Mutational analysis of a nanobody designed against FliJ

The target was the flagellar FliJ protein from Myxococcia.

Target sequence: MAYRFRMEKLLRLKQLAEEESVRRLGQKMEGERECLRRAQAIEAGYDELVRELQQPLGAEELALVLDLLDRLSRQMRRALQDLERACQEVARQRAETTQKVCDRQAFERIREDDRERYCREQRKSERHRLDEVARALLPGALNIAEAEHE

Starting nanobody, numbered sequentially along the chain: QVQLQESGGGLVQAGGSLRLSCAASERSFGSYVMGWFRQAPGREREFLAQISWLGGFTYYAESVKDRTTISRDNAKNTVYLEMNNLNADDTGIYFCAASEYYGARDESYYAYWGQGTQVTVSS

Folding the sequences together gives this model.
Amino acid sequence: MAYRFRMEKLLRLKQLAEEESVRRLGQKMEGERECLRRAQAIEAGYDELVRELQQPLGAEELALVLDLLDRLSRQMRRALQDLERACQEVARQRAETTQKVCDRQAFERIREDDRERYCREQRKSERHRLDEVARALLPGALNIAEAEHE
Amino acid sequence: QVQLQESGGGLVQAGGSLRLSCAASERSFGSYVMGWFRQAPGREREFLAQISWLGGFTYYAESVKDRTTISRDNAKNTVYLEMNNLNADDTGIYFCAASEYYGARDESYYAYWGQGTQVTVSS
Repeated sequence: MAYRFRMEKLLRLKQLAEEESVRRLGQKMEGERECLRRAQAIEAGYDELVRELQQPLGAEELALVLDLLDRLSRQMRRALQDLERACQEVARQRAETTQKVCDRQAFERIREDDRERYCREQRKSERHRLDEVARALLPGALNIAEAEHE
Repeated sequence: QVQLQESGGGLVQAGGSLRLSCAASERSFGSYVMGWFRQAPGREREFLAQISWLGGFTYYAESVKDRTTISRDNAKNTVYLEMNNLNADDTGIYFCAASEYYGARDESYYAYWGQGTQVTVSS
């Protein structure tokens, strides 16, 4: 007789919830990486513009560089706000995912304990069946020391 | 918003040189970092070169850096690509692109694209 866990449907629901939560965590982490890459690109652009100020510049070129530095400063502020928000979203999702993992693991332990109980009972039942077969094969009545099995 | 148009493509002999131009329709051309990309048949679009707002800094993909030059003329709203020692692997559609971000060499950071110009290298 095959083992069947009575709460198998609920365990499957916990597994599905965990899988969905892990998928969402991956999405949030990719969003965080995108925000970081953007902030790094803006920083690199700012640094390059500052280096261009070390060259002789005409009045029109200087005005352009100063305008670009101002634009990049505003873009950086926005990018850092987006990064902070993305980091907070990752943190929230990670906590939720950890809870889903713990929930599924708890049910897995319950199933494992239940399976072990079932297996112990099957070994008992099989041992009893084998003892009855062996007793039926012996000629006459034998008083085998069944205390060895206690 | 900037509109970009490449020119200078066509048939080129192996070992020859390529000079592409990209004209921008926008007076604020100097506020964009400019890049060149290419796409060989059946392949992903590949970064070739990037030039800073005033042309003071350039960056080249490792595979082409020894034979490639990017330049810009902000008075003419034009960016150029020159490539020497062409071979069959250089065949493809060449794209000019504009970005508000320097140092970002992935195509996702380029917001404005030209339609592309075909370059075919014959042996």

All structures and binding effects described here were computed, and none was measured.

In the first candidate, histidine in place of Ser31 with glycine in place of Tyr109 was predicted to be neutral for binding. Ser31, in CDR1, had only grazed the target's Leu64, Leu68 and Arg71, whereas histidine packed against them and hydrogen-bonded to Asp67. Glycine gave up the packing of Tyr109, in CDR3, on the target's Arg37. Gain and loss may have cancelled, and the starting design remained the parent.

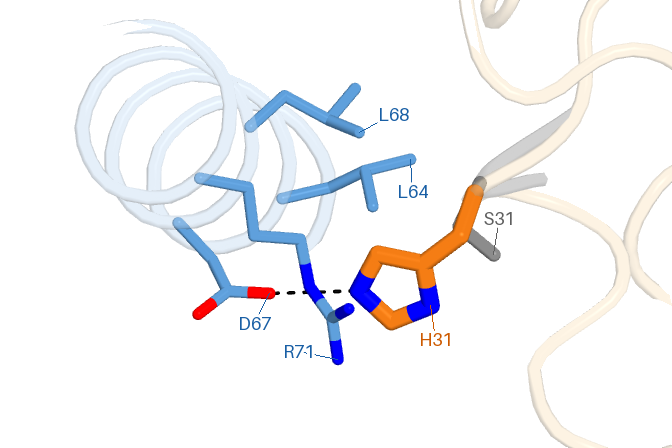
Histidine in place of Ser31 beside Leu64, Asp67, Leu68 and Arg71, with the old side chain gray, the new one orange and target residues blue. Dashes in these pictures mark polar contacts in a single prediction; a bond that most other predictions lack is treated as absent in the text.

With leucine in place of Gly56 and histidine in place of Tyr109, the binder was expected to bind more loosely. In the parent, Gly56 of CDR2 had lightly touched the target's Glu52, and Tyr109 had rested on Arg37. The variant could not be placed reliably on the target, so its contacts offered no explanation.

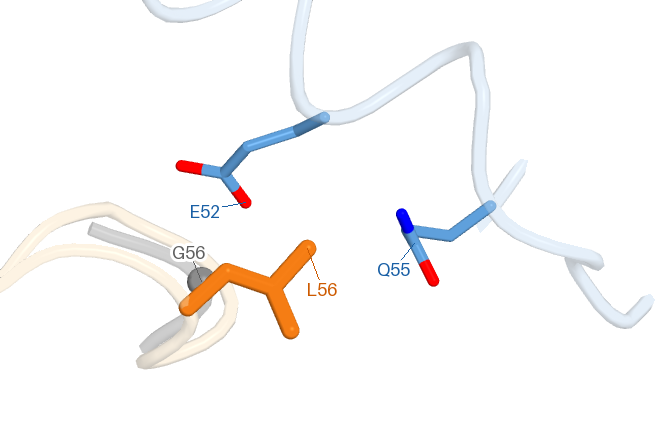
Leucine in place of Gly56, with the target's Glu52 and Gln55.

The variant with glutamate in place of Phe57 and tryptophan in place of Tyr101 roughly kept the parent's modelled binding strength. Phe57, in CDR2, had lain against the target's Glu48, Arg51 and Glu52; glutamate instead brought a like charge close to Glu48. In CDR3, the ring at position 101 moved from the target's Ile42 to Gln75. Neither mutation was retained.

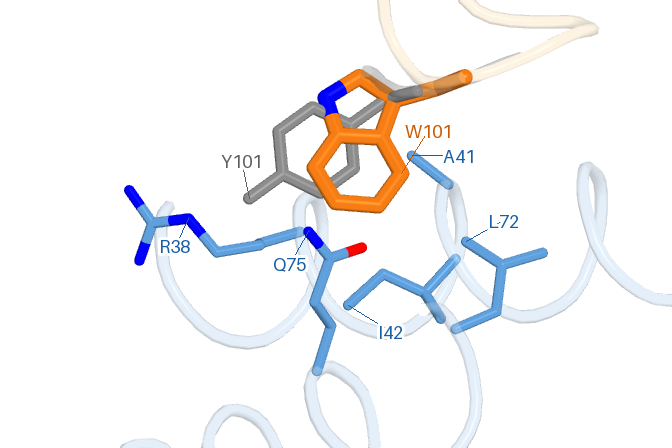
Tryptophan in place of Tyr101, with the target's Arg38, Ala41, Ile42, Leu72 and Gln75.

The predicted effect of tryptophan in place of Tyr102 and leucine in place of Ala104 was to strengthen binding. Tryptophan preserved the tyrosine's packing on the target's Gly45 and Glu48 and added a hydrogen bond to Glu48. Leucine packed on Arg38 and Ala41, where alanine had only brushed Ala41. Small helical residues leave room for bulky partners, which may explain the gain, although the two CDR3 mutations were not separated. This candidate became the parent.

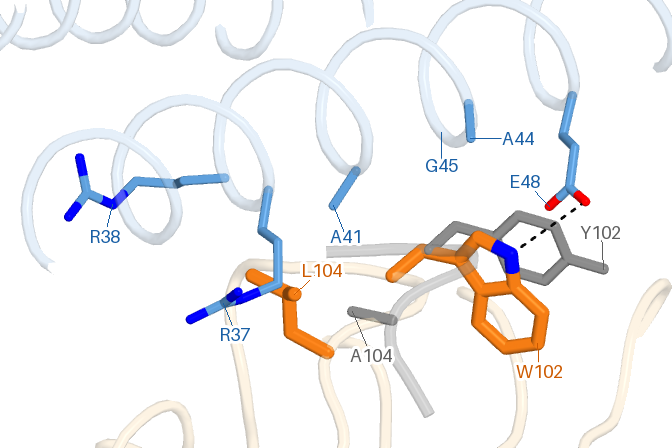
Tryptophan in place of Tyr102 and leucine in place of Ala104, with the target's Arg37, Arg38, Ala41, Ala44, Gly45 and Glu48.

Aspartate in place of Ser31 together with aspartate in place of Ala111 was computed to be strongly unfavorable for binding. The backbone of Ser31 had hydrogen-bonded to the target's Arg71 in this parent, while Ala111, in CDR3, had no lasting contact. No dependable binding arrangement emerged, leaving the cause unresolved.

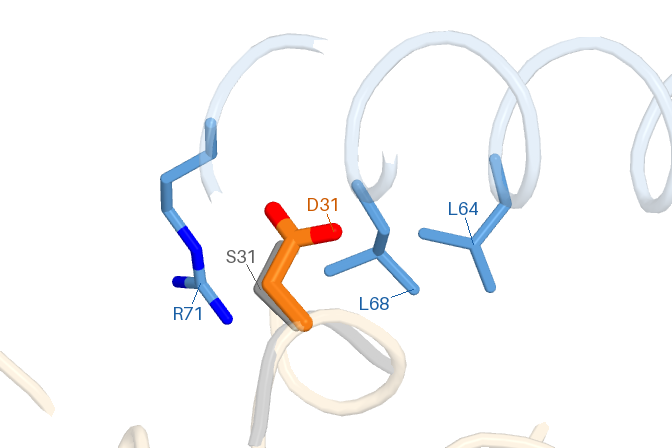
Aspartate in place of Ser31, overlaid on the parent's pose, with the target's Leu64, Leu68 and Arg71.

After tryptophan was put in place of Tyr101 and threonine in place of Leu104, the binder was predicted to bind far more loosely. Tyr101 had packed on the target's Arg38 and Ile42, and Leu104 on Arg38 and Ala41. The variant's position was uncertain. Since Trp101 had been tolerated earlier, shortening the nonpolar side chain at 104 was a plausible but unproven cause.

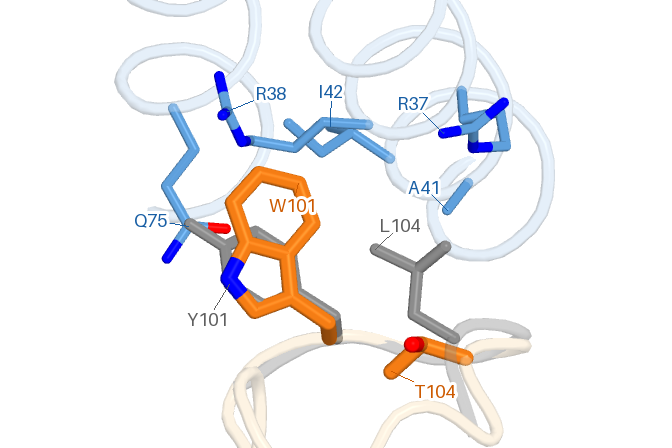
Tryptophan in place of Tyr101 and threonine in place of Leu104, overlaid on the parent's pose, with the target's Arg37, Arg38, Ala41, Ile42 and Gln75.

The interaction made with aspartate in place of Ser31 and leucine in place of Arg105 gained predicted strength over the parent. Where serine had offered a backbone hydrogen bond, aspartate packed on the target's Arg71 and formed a salt bridge with it, despite the nearby negative charge of Asp67. Neither residue at 105, in CDR3, held a steady contact. Elsewhere, Leu54 gained packing on the target's Val65, Tyr101 a hydrogen bond to Arg38, and Tyr109 packing on Arg38. Both mutations were carried forward, their shares unknown. The result suggested that Asp111 had been the liability in the earlier aspartate pair.

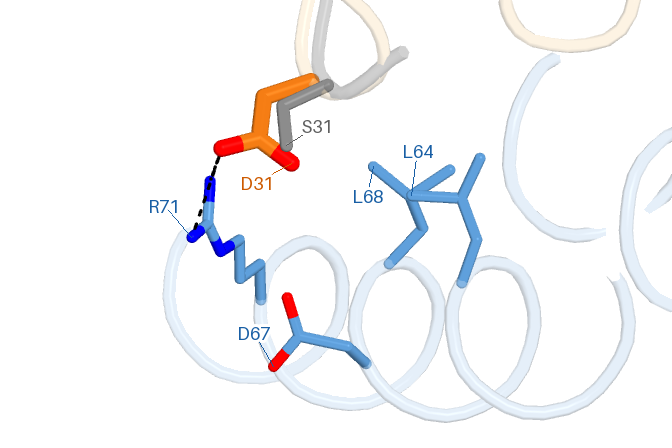
Aspartate in place of Ser31, with the target's Leu64, Asp67, Leu68 and Arg71.

What arginine in place of Trp53 did to modelled binding was to weaken it greatly. This CDR2 tryptophan had covered the target's Gly45, Leu49, Leu68 and Leu72, and the variant found no credible pose. A flexible, charged side chain was presumably a poor substitute for a broad ring on so hydrophobic a patch.

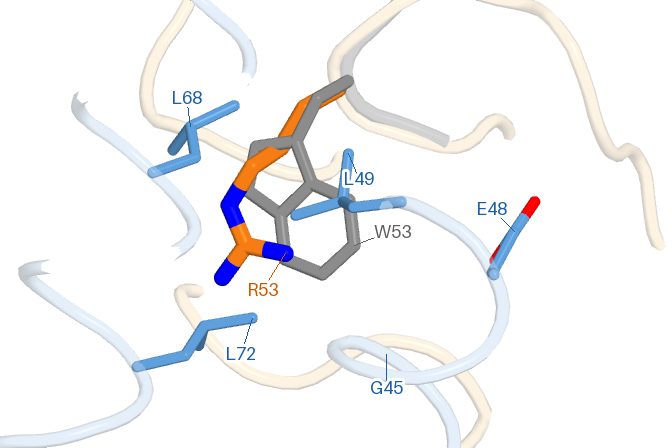
Arginine in place of Trp53, overlaid on the parent's pose, with the target's Gly45, Glu48, Leu49, Leu68 and Leu72.

Tryptophan in place of Tyr101 with serine in place of Tyr109 was unfavorable for predicted binding. The binder sat differently, with tryptophan still on the target's Arg38 and Ile42 and now reaching Gln75, Arg78 and Ala79, but lacking the tyrosine's hydrogen bond to Arg38. Serine lost the hydrogen bond to Glu34 and the packing on Glu34 and Arg38. The wider reach apparently did not repay these losses.

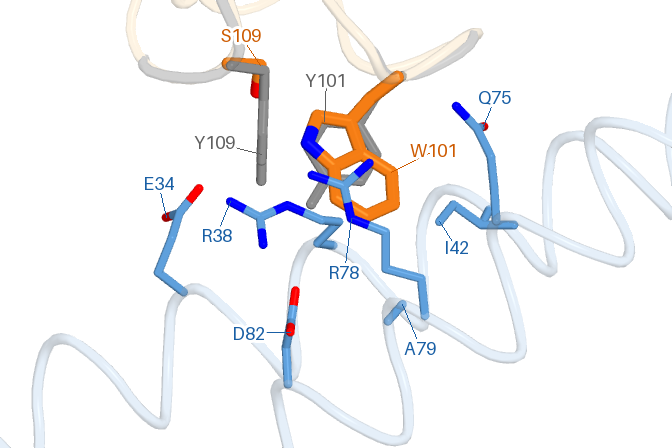
Tryptophan in place of Tyr101 and serine in place of Tyr109, with the parent overlaid on the new pose and the target's Glu34, Arg38, Ile42, Gln75, Arg78, Ala79 and Asp82.

With glycine in place of Phe57, the binder was expected to bind more tightly. The ring's packing on the target's Glu48 gave way to a backbone hydrogen bond with that residue. Ser52 gained packing on Glu48, the Gly56 backbone bonded to the target's Glu52, and Trp102 reached Ala44, although Tyr109 left Arg38. Removing the side chain probably let the CDR2 backbone approach the glutamates, whose carboxylates readily accept hydrogen bonds. This candidate became the parent.

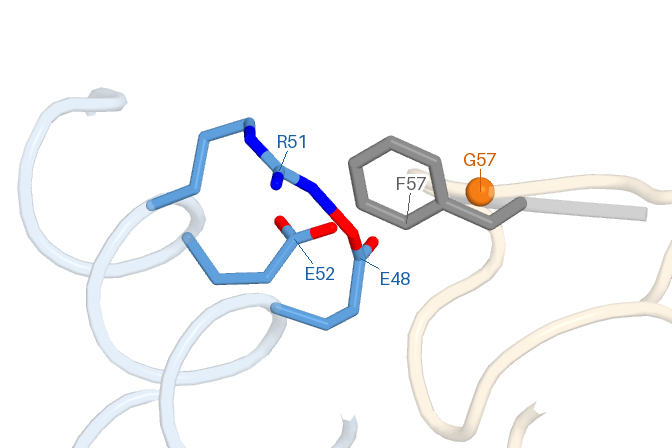
Glycine in place of Phe57, with the target's Glu48, Arg51 and Glu52.

The variant with valine in place of Gly30 held about the same computed strength as the parent. Glycine, in CDR1, had skimmed the target's Leu64 and Leu68; valine packed on Leu64, and Tyr109 returned to Arg38. These added contacts brought no clear advantage, and Gly30 was kept.

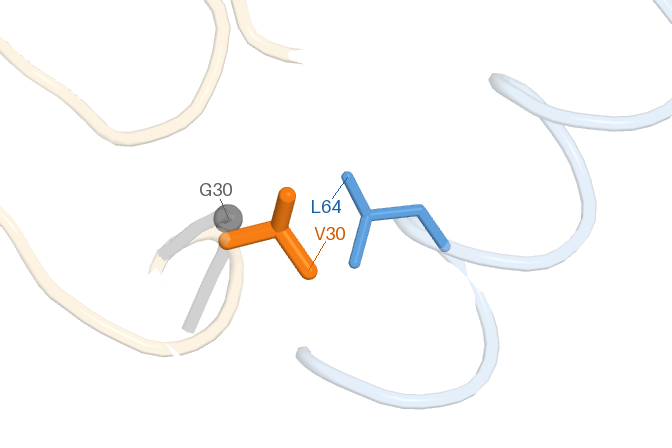
Valine in place of Gly30, with the target's Leu64.

Aspartate in place of Ser52 and isoleucine in place of Gly56 sharply weakened predicted binding. Ser52 had packed on and hydrogen-bonded to the target's Glu48, and the Gly56 backbone had bonded to Glu52. In a shifted pose, aspartate scarcely reached Leu49 and Leu68, and isoleucine rested on Leu68. Trp53 left the target's Gly45 and Leu49 and picked up Arg71. Repulsion between aspartate and the glutamates, perhaps with crowding by isoleucine, may have displaced the loop.

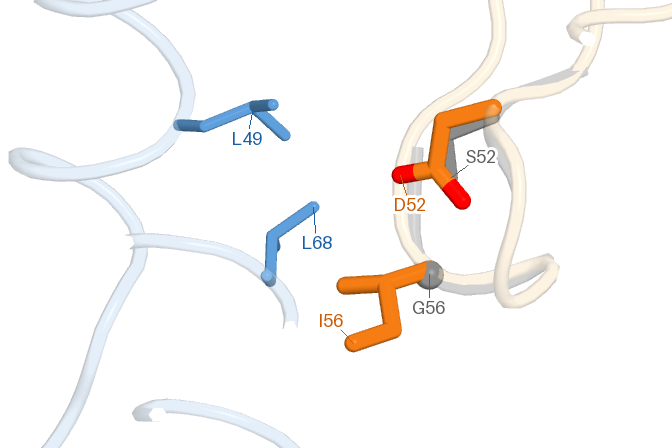
Aspartate in place of Ser52 and isoleucine in place of Gly56, with the parent overlaid on the new pose and the target's Leu49 and Leu68.

Lysine in place of Asp31 with phenylalanine in place of Tyr109 was modelled as unfavorable for binding. Lysine lost the salt bridge and packing with the target's Arg71, making only a backbone hydrogen bond to it. Phenylalanine, lacking the hydroxyl, lost hydrogen bonds to Glu34 and Arg37 and just grazed Arg38. Tyr101 also stopped packing on Arg38 and Ala41, and Trp102 on Glu48. Either mutation could have been responsible.

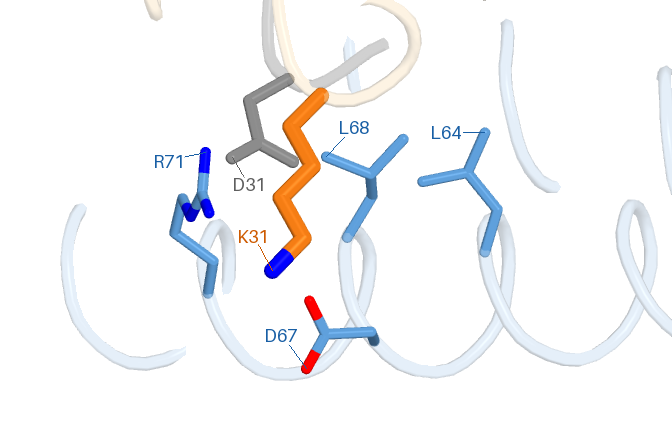
Lysine in place of Asp31, with the target's Leu64, Asp67, Leu68 and Arg71.

After tyrosine was put in place of Asp31 and valine in place of Gly56, the binder was expected to bind much as before. Tyrosine traded the salt bridge for packing on the target's Leu64, Asp67, Leu68 and Arg71 and a hydrogen bond to Asp67. Valine packed on Glu52, whose hydrogen bonding passed from Gly56 to Ser52 and the Leu54 backbone, while Glu100 lost its bond to the target's Gln75. Position 56 could thus accept a side chain, but the parent stood.

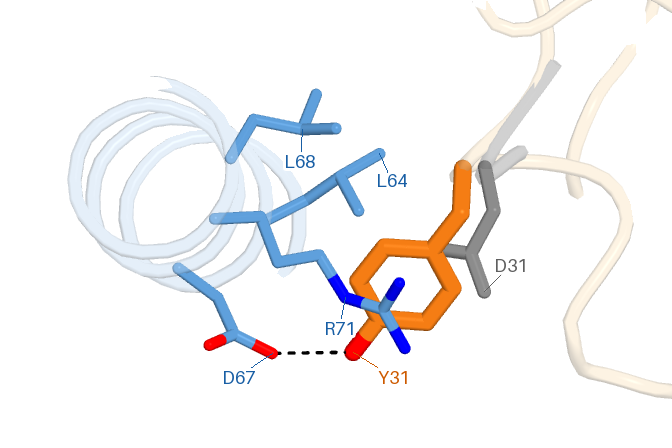
Tyrosine in place of Asp31, with the target's Leu64, Asp67, Leu68 and Arg71.

The interaction made with histidine in place of Asp31 and glutamine in place of Tyr101 stayed near the parent's predicted strength. Histidine exchanged the salt bridge for packing on the target's Leu64, Leu68 and Arg71 and a hydrogen bond to Asp67. Glutamine preserved the hydrogen bond to Arg38 but not the packing on Arg38, Ala41 and Ile42, while Tyr109 regained Arg38. The exchanges seemed to balance, and neither mutation was kept.

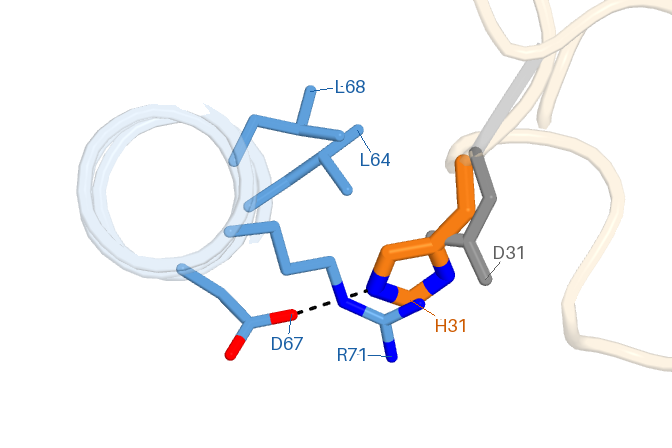
Histidine in place of Asp31, with the target's Leu64, Asp67, Leu68 and Arg71.

The best design overall carried Asp31, Gly57, Trp102, Leu104 and Leu105. It was predicted to bind far better than the starting nanobody, with moderate confidence in its interface.

Final sequence: QVQLQESGGGLVQAGGSLRLSCAASERSFGDYVMGWFRQAPGREREFLAQISWLGGGTYYAESVKDRTTISRDNAKNTVYLEMNNLNADDTGIYFCAASEYWGLLDESYYAYWGQGTQVTVSS

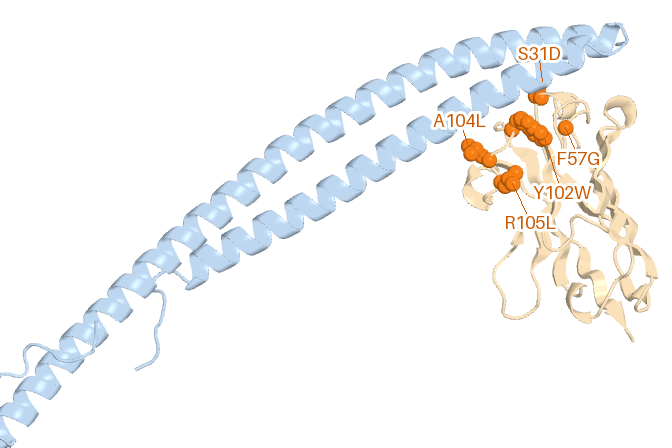
The final complex, with the target pale blue, the binder pale orange and the side chains differing from the start as orange spheres.

In sum, the predictions favored large nonpolar side chains on the target's helices: Trp53 over Gly45, Leu49, Leu68 and Leu72, Leu54 on Glu61 and Val65, Trp102 over Ala44, Gly45 and Glu48, and Leu104 on Arg38 and Ala41. Beside the target's Glu48 and Glu52, they favored small hydrogen-bond donors, namely Ser52 and the backbone of Gly56 and Gly57. Binder position 31 suited aspartate facing Arg71, or a polar ring facing Asp67. Further hydrogen bonds ran from Tyr101 to the target's Arg38, Tyr109 to Glu34 and Arg37, and Glu100 to Gln75.

The clearest change to avoid was arginine at binder position 53. Aspartate at 52 or 111, lysine at 31, threonine at 104, leucine or isoleucine at 56, and histidine, serine or phenylalanine at 109 also accompanied weaker predicted binding, though each was tested only alongside another mutation.